# Antibody Fv variants against the THSD7A TSP type-1 domain

The target is a TSP type-1 domain of human thrombospondin type-1 domain-containing protein 7A.

Target sequence: ELYDWRLGPWNQCQPVISKSLEKPLECIKGEEGIQVREIACIQKDKDIPAEDIICEYFEPKPLLEQACLIPCQ

Starting Fv, with heavy chain (HC) and light chain (LC) each numbered sequentially: VH: QVQLVQSGAEVKKPGSSVKVSCKASGYTYEYELISWVRQAPGQGLEYLGIILIQYNYRNYNEKFKGRVTITADKSTSTAYMELSSLRSEDTAVYYCARLGSDEDKANSGMAVWGQGTMVTVSS VL: DVVMTQSPLSLPVTLGQPASISCRSSQSVENPFYGNRLYWFQQRPGQSPRRLIYEASNRASGVPDRFSGSGSGTDFTLKISRVEAEDVGVYYCMQRHQMPYTFGQGTKLEIK

Folding the sequences together gives this model.
């Protein structure tokens, strides 16, 4: 009957400023970017979604974004 | 079989506040959520905020920045919405609605609505 | 805020004919774990809103099967296969993907 946060994987680290075209002109290895993830509040015994506010009452909402280093490929 | 019964209509002067009650009956769920929604005459629906009744834990629509206060009395299964610094554009029907699970699904969203409370703000 | 845009805003329909209402969101309302966080409500004249559809396509208990919802992401549709006199009212979509919850402007369905 407890509720818990389910965490998705972090996405690929992306530049903070994305005003440029679809492809950046130059990638700089180690430049700081932002990665994001999806989360959901889950009713554990039924494995179904619940309102975030229920999980927030028991446990702070996990970070949805964090700083990361752009890996350049 | 949950029913939501709201307090009666109110006429208020600009600058005053109003407090609307919403009593739930048939209450069986610890994580019951009550939201508040309003509807100005001839207009659409606007979300005000939500409360987790049993724990008095709440979240507000930032648009109402400091003017709305939502509380609950868990011993009577009653939620309250107070709107302060009233303006003529706050004239509306104010609804409470039950969010949270119905017995089959946790995320069924606004399944039960109160009858509405007309609040009229006039000089 | 997620902006919900309905069309048409006024929908006159002949009894027994189908009706279709569109709802578009300014950003995706899909949760990758659980689907689309999109809801439809009916408000008959002088009444409180009533839930019709939850999670884009699921009929709420007690809702006739002539009502159906479809769509994903940003584009959603409510359909009534054969309009009846009792279907007169205003229909609203609502998203619960992101606080604050927001509603479309409403679509007024009338019998012509």
């Amino acid at each position: 009957e407890l509720y818990d946060w389910r965490l998705g994987p972090w996405n690929q680290c992306q530049p903070v400023i994305s005003k440029s075209l679809e492809k950046p002109l130059e990638c700089i290895k180690g430049e700081e970017g932002i990665q994001v993830r999806e989360i959901a509040c889950i009713q554990k015994d039924k494995d179904i979604p619940a309102e975030d506010i229920i999980c927030e009452y028991f446990e702070p909402k996990p970070l949805l974004e964090q700083a990361c280093l752009i890996p350049c490929q | 079989q949950v029913q939501l019964v709201q307090s009666g209509a109110e006429v208020k002067k600009p600058g005053s506040s109003v407090k609307v009650s919403c009593k739930a009956s048939g209450y069986t769920y610890e994580y019951e959520l009550i939201s508040w929604v309003r509807q100005a005459p001839g207009q659409g629906l606007e979300y005000l905020g939500i409360i987790l009744i049993q724990y008095n834990y709440r979240n507000y629509n930032e648009k109402f920045k400091g003017r709305v206060t939502i509380t609950a009395d868990k011993s009577t299964s009653t939620a309250y919405m107070e709107l302060s610094s009233l303006r003529s554009e706050d004239t509306a029907v104010y609804y409470c609605a039950r969010l949270g699970s119905d017995e089959d699904k946790a995320n069924s969203g606004m399944a039960v609505w109160g009858q509405g409370t007309m609040v009229t703000v006039s000089s | 805020d997620v902006v919900m845009t309905q069309s048409p805003l006024s929908l006159p329909v002949t009894l027994g004919q189908p009706a279709s209402i569109s709802c578009r969101s300014s950003q995706s309302v899909e949760n990758p774990f659980y689907g689309n966080r999109l809801y439809w409500f009916q408000q008959r004249p002088g009444q409180s809103p009533r839930r019709l559809i939850y999670e884009a396509s699921n009929r709420a208990s007690g809702v006739p099967d002539r009502f159906s919802g479809s769509g994903s992401g940003t584009d959603f549709t409510l359909k009534i296969s054969r309009v009846e006199a009792e279907d007169v009212g205003v229909y609203y979509c609502m998203q619960r993907h992101q606080m604050p919850y927001t509603f479309g402007q409403g679509t007024k369905l009338e019998i012509k």

All structures and effects on binding are computed rather than measured, and may be mistaken.

## Round 1

HC Ala106Pro + HC Asn107Leu + LC Met99Arg makes the Fv far more likely to bind, by the model, and becomes the parent. The start cannot be placed reliably on the target, but this variant can. In CDR-H3, HC Pro106 rests on target Ile48 and HC Leu107 covers target Pro49, Ala50 and Glu51. In CDR-L3, LC Arg99 forms salt bridges with target Asp52 and Glu56, though it lies near the positive Lys61. Nonpolar side chains plausibly suit that loop, and arginine the acidic helix, but no swap can be credited separately.

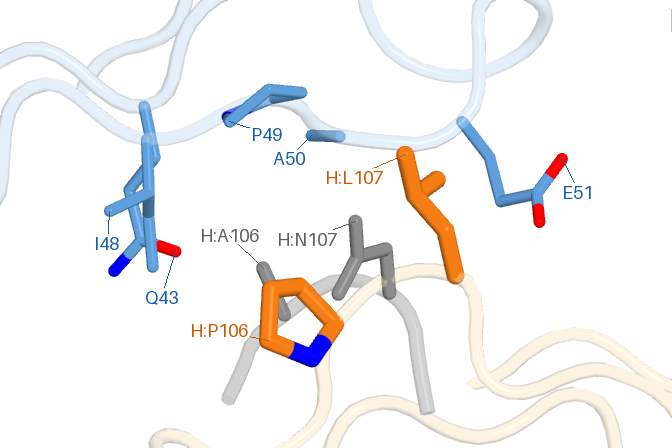
HC Asn107Leu + HC Ala106Pro, old side chains gray and new ones orange, with target Gln43 and Ile48 to Glu51 in blue. Each close-up shows one of several predicted models, with close polar atoms joined by dashes; a bond that most other predictions lack is treated as absent in the text.

## Round 2

HC Arg58Ala leaves the modelled chance of binding about the same, so the parent stays. Neither side chain at this CDR-H2 position holds a contact with the target, which may be why the arginine is dispensable.

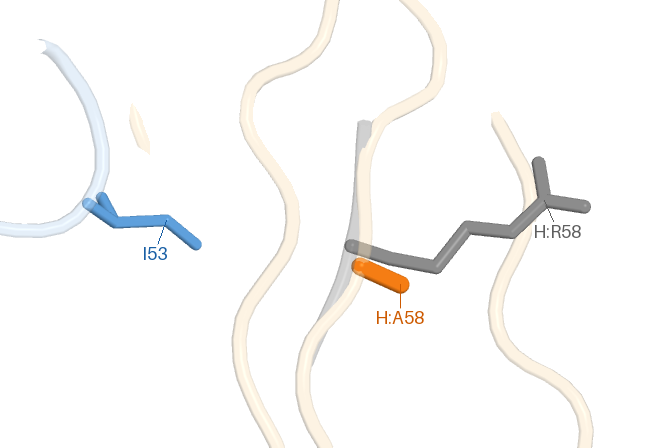
HC Arg58Ala with target Ile53.

## Round 3

With HC Leu99Pro + LC Arg99Leu, the model finds binding far less likely, and the pair is dropped. No reliable pose remains. Leucine cannot replace the salt bridges from LC Arg99 to target Asp52 and Glu56. HC Leu99 only grazes target Glu51, but proline could distort the base of CDR-H3. Either swap may be responsible.

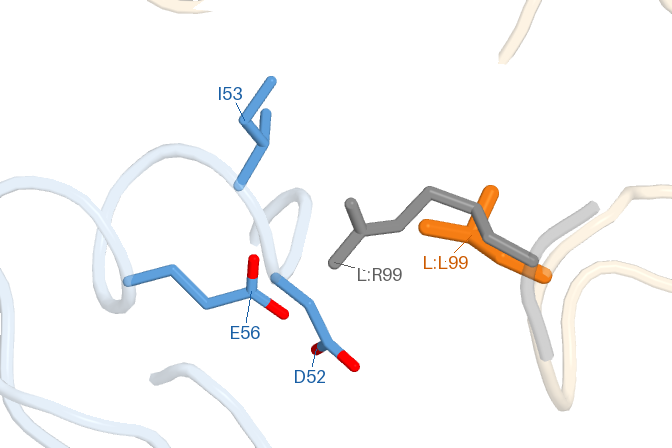
LC Arg99Leu with target Asp52, Ile53 and Glu56.

## Round 4

HC Ser101Tyr + LC Pro32Ser is more likely to bind, by the model, and takes over as parent. In CDR-L1, LC Pro32 simply lies against target Glu38, whereas serine hydrogen-bonds to it through both backbone and side chain. Neighboring LC Asn31 gives up its own bond to that glutamate. Serine offers a hydroxyl and a backbone NH that proline lacks, a plausible source of the gain. HC 101 has no stable contact before or after, though a contribution cannot be excluded.

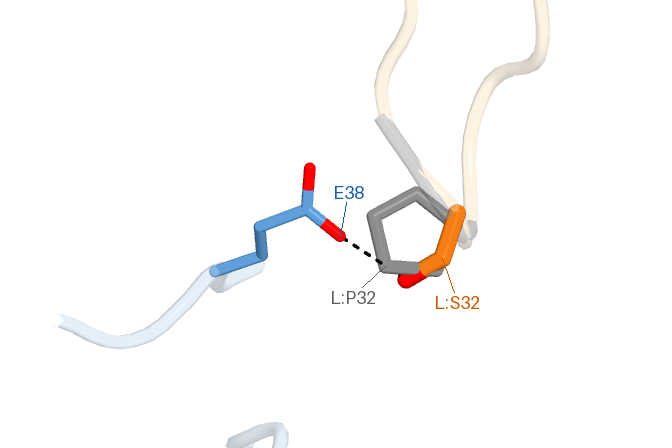
LC Pro32Ser with target Glu38.

## Round 5

HC Tyr57Arg lowers the predicted likelihood of binding and is not kept. The CDR-H2 tyrosine spans Ile53, Glu56 and Tyr57 on the target helix. Arginine retains the first two and adds a salt bridge to Glu56, but both it and HC Leu52 lose touch with target Tyr57. The charge pair apparently does not make up for the ring's packing.

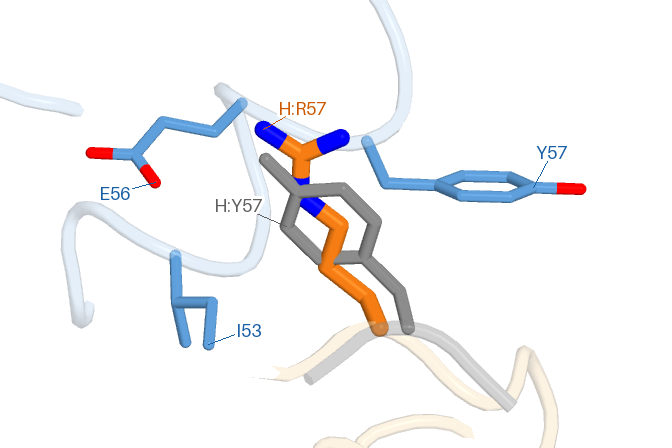
HC Tyr57Arg with target Ile53, Glu56 and Tyr57.

## Round 6

HC Glu103Pro is about as likely to bind as the parent, by the model, and is set aside. A backbone hydrogen bond from CDR-H3 to target Lys46 gives way to glancing contact with target Gln43, Lys46 and Ile48. That bond seems to contribute little.

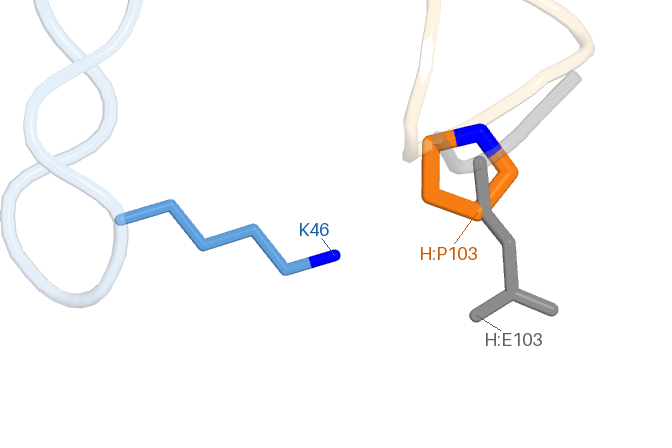
HC Glu103Pro with target Lys46.

## Round 7

After LC Phe33Asn, binding is far less likely in the model, and the parent stands. The CDR-L1 phenylalanine lies across target Arg6, Gly8, Glu38, Ile39 and Ala40, a surface made mostly of strands. With asparagine, the Fv has no dependable placement. A small polar side chain probably cannot cover this broad patch, suggesting that the ring is an anchor.

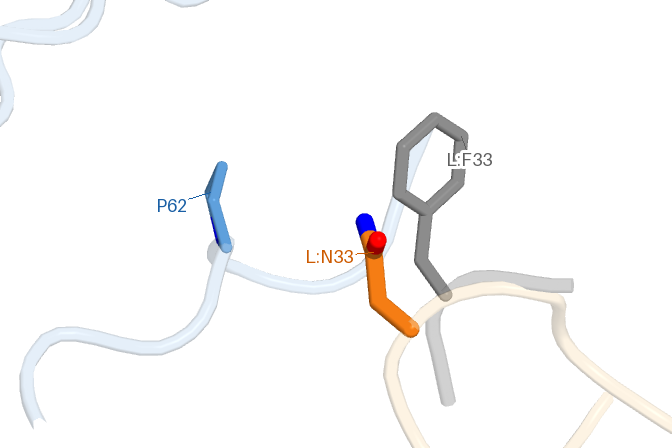
LC Phe33Asn, with the old binder laid onto the new pose and target Pro62 drawn.

## Round 8

HC Tyr31Met + HC Tyr57Gln is far less likely to bind, by the model, and is discarded. In the parent, HC Tyr31 of CDR-H1 nestles against target Tyr3, Ile54 and Phe58, while HC Tyr57 covers target Ile53, Glu56 and Tyr57. Replacing both rings with flexible chains leaves the pose uncertain. Lost aromatic packing is a likely cause, though each swap's share is unknown.

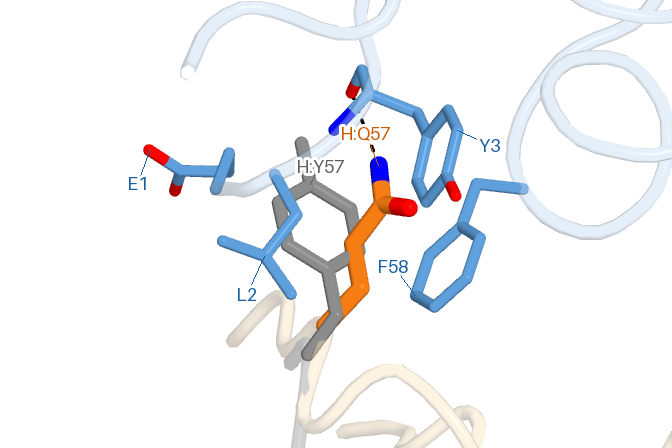
HC Tyr57Gln, with the old binder laid onto the new pose and target Glu1, Leu2, Tyr3 and Phe58 drawn.

## Round 9

HC Pro106Leu makes no real difference to the predicted chance of binding, so proline stays. Leucine keeps the contact with target Ile48 and also reaches Pro49. Either nonpolar side chain seems adequate here.

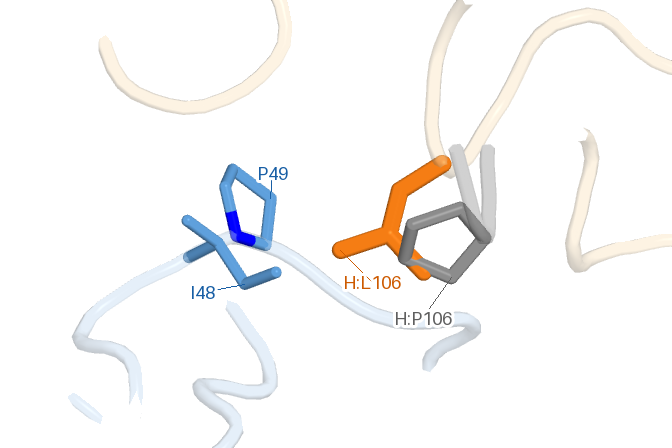
HC Pro106Leu with target Ile48 and Pro49.

## Round 10

HC Tyr57Ile + LC Glu30Tyr + LC Arg99Ser makes binding far less likely, by the model, and the parent is retained. HC Ile57 touches target Ile53 and Tyr57 but misses Glu56, and LC Ser99 loses the salt bridges to target Asp52 and Glu56. HC Leu52 also parts from target Ile54 and Tyr57. LC 30 only brushes target Glu38 in either form. A looser hold on the helix could explain the drop, but this round cannot separate the swaps.

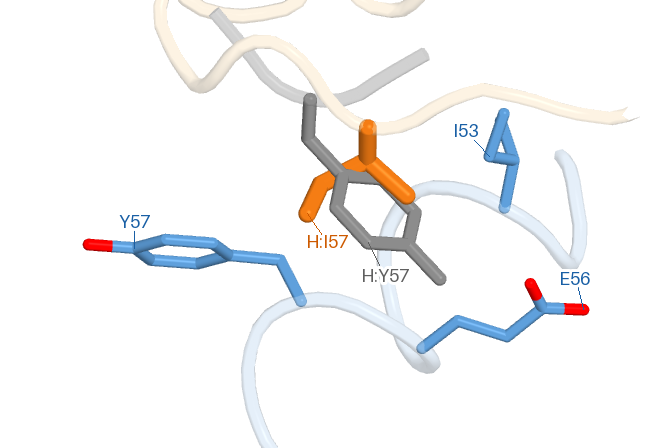
HC Tyr57Ile with target Ile53, Glu56 and Tyr57.

## Round 11

For HC Tyr55Arg + HC Tyr57Phe, the modelled likelihood of binding holds level, and the pair is not adopted. HC Arg55 still leans on target Tyr57, and HC Phe57 preserves the packing against target Ile53, Glu56 and Tyr57. This suggests that the ring at HC 57 matters more than its hydroxyl.

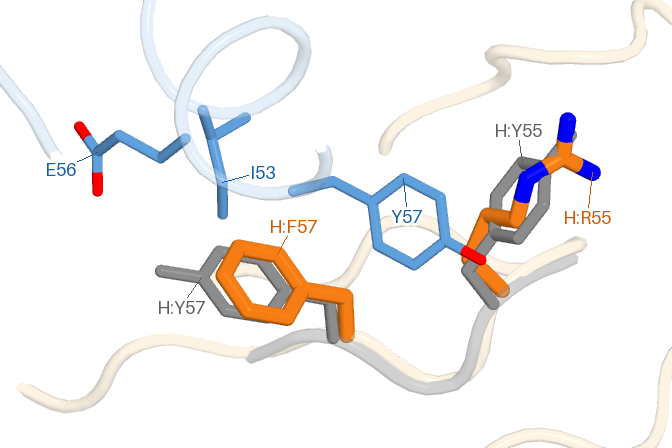
HC Tyr57Phe + HC Tyr55Arg with target Ile53, Glu56 and Tyr57.

## Round 12

HC Leu33Tyr yields an Fv that the model finds less likely to bind, so leucine stays. This CDR-H1 leucine fits against target Glu51, Ile53 and Ile54, and tyrosine loses Ile53. Some contacts form elsewhere, but HC Pro106 leaves target Ile48, and HC Leu107 leaves target Pro49 and Ala50. The bulkier ring may shift the target loop away from these CDR-H3 residues.

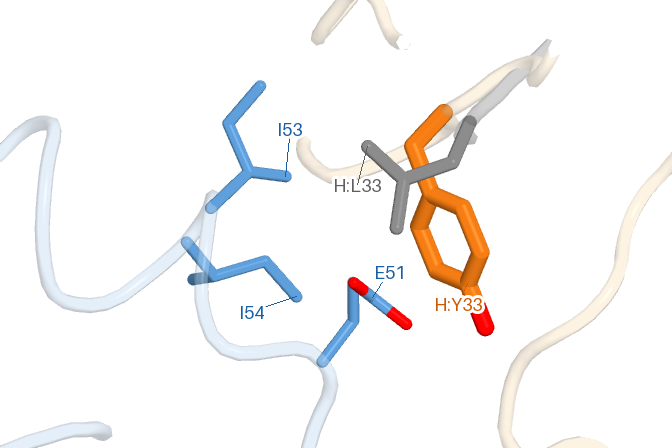
HC Leu33Tyr with target Glu51, Ile53 and Ile54.

## Round 13

LC Glu30Tyr alone is slightly more likely to bind, by the model, and becomes the parent. Both side chains merely skim target Glu38, so the contacts do not explain the gain. Removing a negative charge near that glutamate may help.

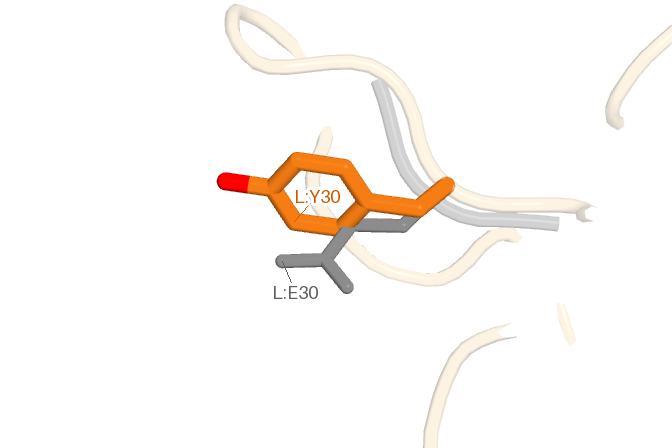
LC Glu30Tyr, with no target residue near enough to draw.

## Round 14

HC Tyr57Ile on its own makes predicted binding far less likely and is rejected. Isoleucine again misses target Glu56. Although new contacts appear elsewhere, HC Leu33 loses target Ile53, HC Leu52 loses target Tyr57, and HC Leu107 loses target Pro49. A short, branched side chain seems unable to support the helix as a flat ring does. This swap could suffice to explain round 10, leaving the cost of LC Arg99Ser unknown.

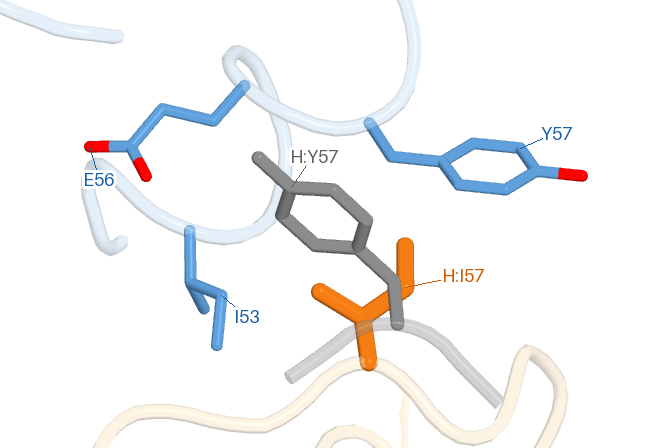
HC Tyr57Ile beside target Ile53, Glu56 and Tyr57.

## Round 15

With LC Tyr34Thr, binding becomes slightly more likely in the model, and the swap is carried forward. The CDR-L1 tyrosine touches target Ala40 and Pro49 and hydrogen-bonds to the backbone of target Cys41 and Ala50. Threonine keeps only Pro49, but HC Tyr101 now lies against target Gln43 and HC Pro106 reaches target Pro49. The smaller residue may let CDR-H3 settle closer.

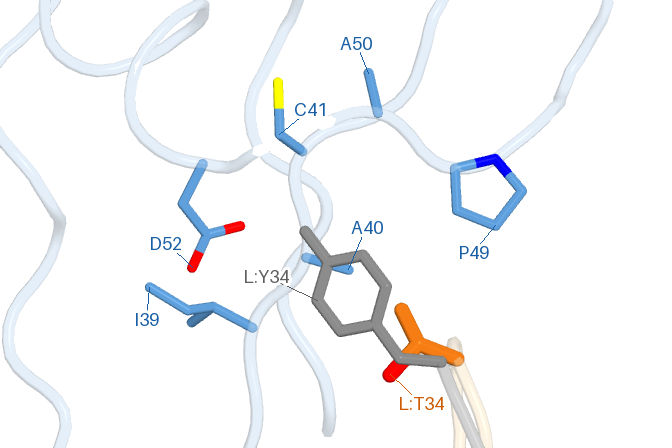
LC Tyr34Thr with target Ile39, Ala40, Cys41, Pro49, Ala50 and Asp52.

## Round 16

HC Tyr55Arg + HC Tyr57Phe + LC Phe33Trp is about as likely to bind, by the model, and the parent remains. The HC swaps keep their helix contacts. LC Trp33 covers the same patch as phenylalanine and extends to target Ile42, while HC Tyr101 loses target Gln43 and HC Pro106 loses target Pro49. A larger aromatic at LC 33 appears tolerated in this combination.

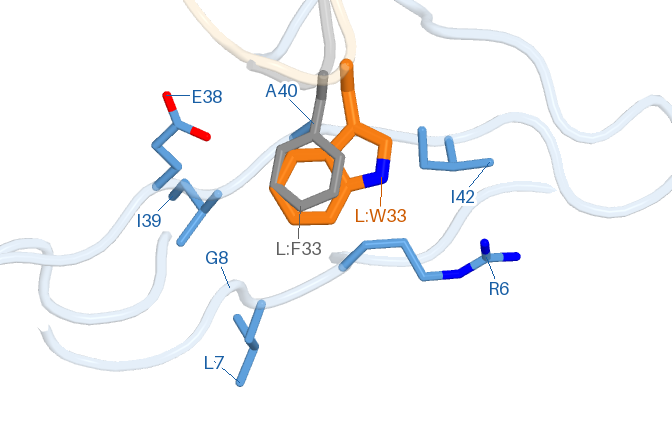
LC Phe33Trp with target Arg6 to Gly8, Glu38 to Ala40, and Ile42.

## Round 17

HC Tyr55Glu barely moves the predicted likelihood of binding and is not retained. Glutamate rests against target Tyr57, as tyrosine and arginine do, so charge seems unimportant at this CDR-H2 position. HC Tyr101 trades target Gln43 for Lys46 and Ile48.

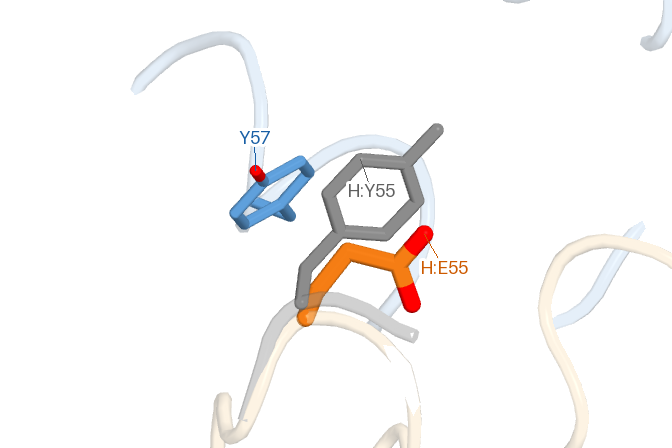
HC Tyr55Glu with target Tyr57.

## Round 18

HC Arg58Ala, made on the current parent, again leaves the modelled chance of binding about unchanged and is not kept. Arginine has no lasting contact and alanine only grazes target Ile53, consistent with a peripheral position.

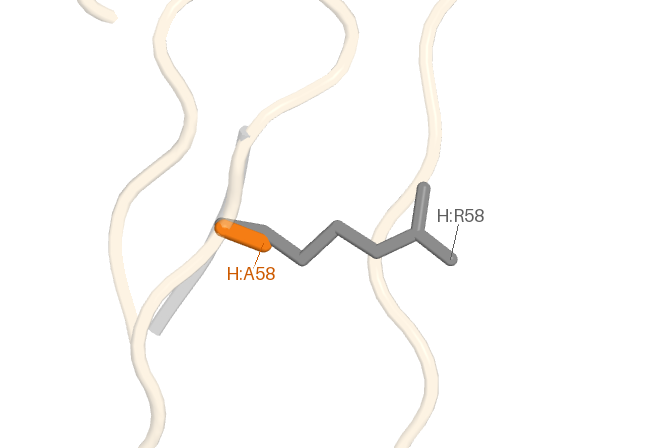
HC Arg58Ala, with no target residue close enough to show.

## The best design

The round 15 variant ranks best. By the model it is far more likely to bind than the start, with moderate confidence in its interface. It carries HC Ser101Tyr + HC Ala106Pro + HC Asn107Leu + LC Glu30Tyr + LC Pro32Ser + LC Tyr34Thr + LC Met99Arg.

Final sequence: VH: QVQLVQSGAEVKKPGSSVKVSCKASGYTYEYELISWVRQAPGQGLEYLGIILIQYNYRNYNEKFKGRVTITADKSTSTAYMELSSLRSEDTAVYYCARLGYDEDKPLSGMAVWGQGTMVTVSS VL: DVVMTQSPLSLPVTLGQPASISCRSSQSVYNSFTGNRLYWFQQRPGQSPRRLIYEASNRASGVPDRFSGSGSGTDFTLKISRVEAEDVGVYYCMQRHQRPYTFGQGTKLEIK

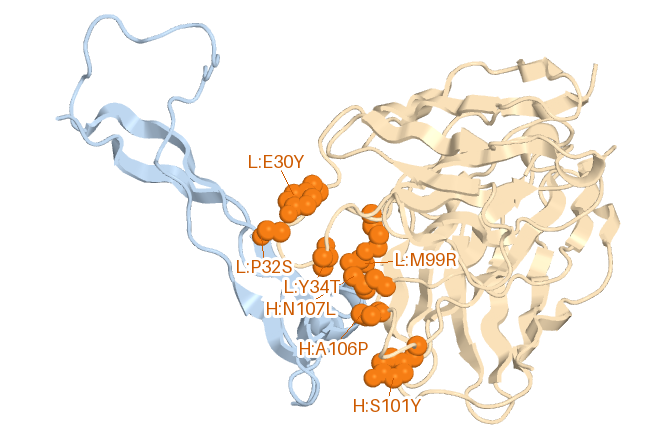
The whole final complex, target pale blue and binder pale orange, with side chains that differ from the start as orange spheres.

## What this target wants from a binder

The predictions favor aromatic rings at HC 57, against the target helix, and at LC 33, across the target strands. Tyrosine or phenylalanine serves at the first and phenylalanine or tryptophan at the second, although the alternatives appear only in combinations. HC Tyr31, Leu33 and Leu52 complete the hydrophobic cover of the helix, while nonpolar residues at HC 106 and 107 follow the target loop from Ile48 to Glu51.

Around this packing, the favored designs meet the target's acids with positive charges and hydrogen-bond donors. LC Arg99 pairs with target Glu56, LC Arg37 and Arg96 with target Glu51, and LC Ser32 with target Glu38, though none is tested alone. Tyrosine at LC 30 and threonine at LC 34 bring slight predicted gains, and HC 55, 58 and 103 tolerate the swaps tried.

The predictions argue against losing either anchoring ring, even for a salt bridge or an aliphatic side chain at HC 57, and against enlarging HC Leu33 to tyrosine. Removing LC Arg99 or placing proline at HC 99 also looks risky, on the evidence of combined swaps only.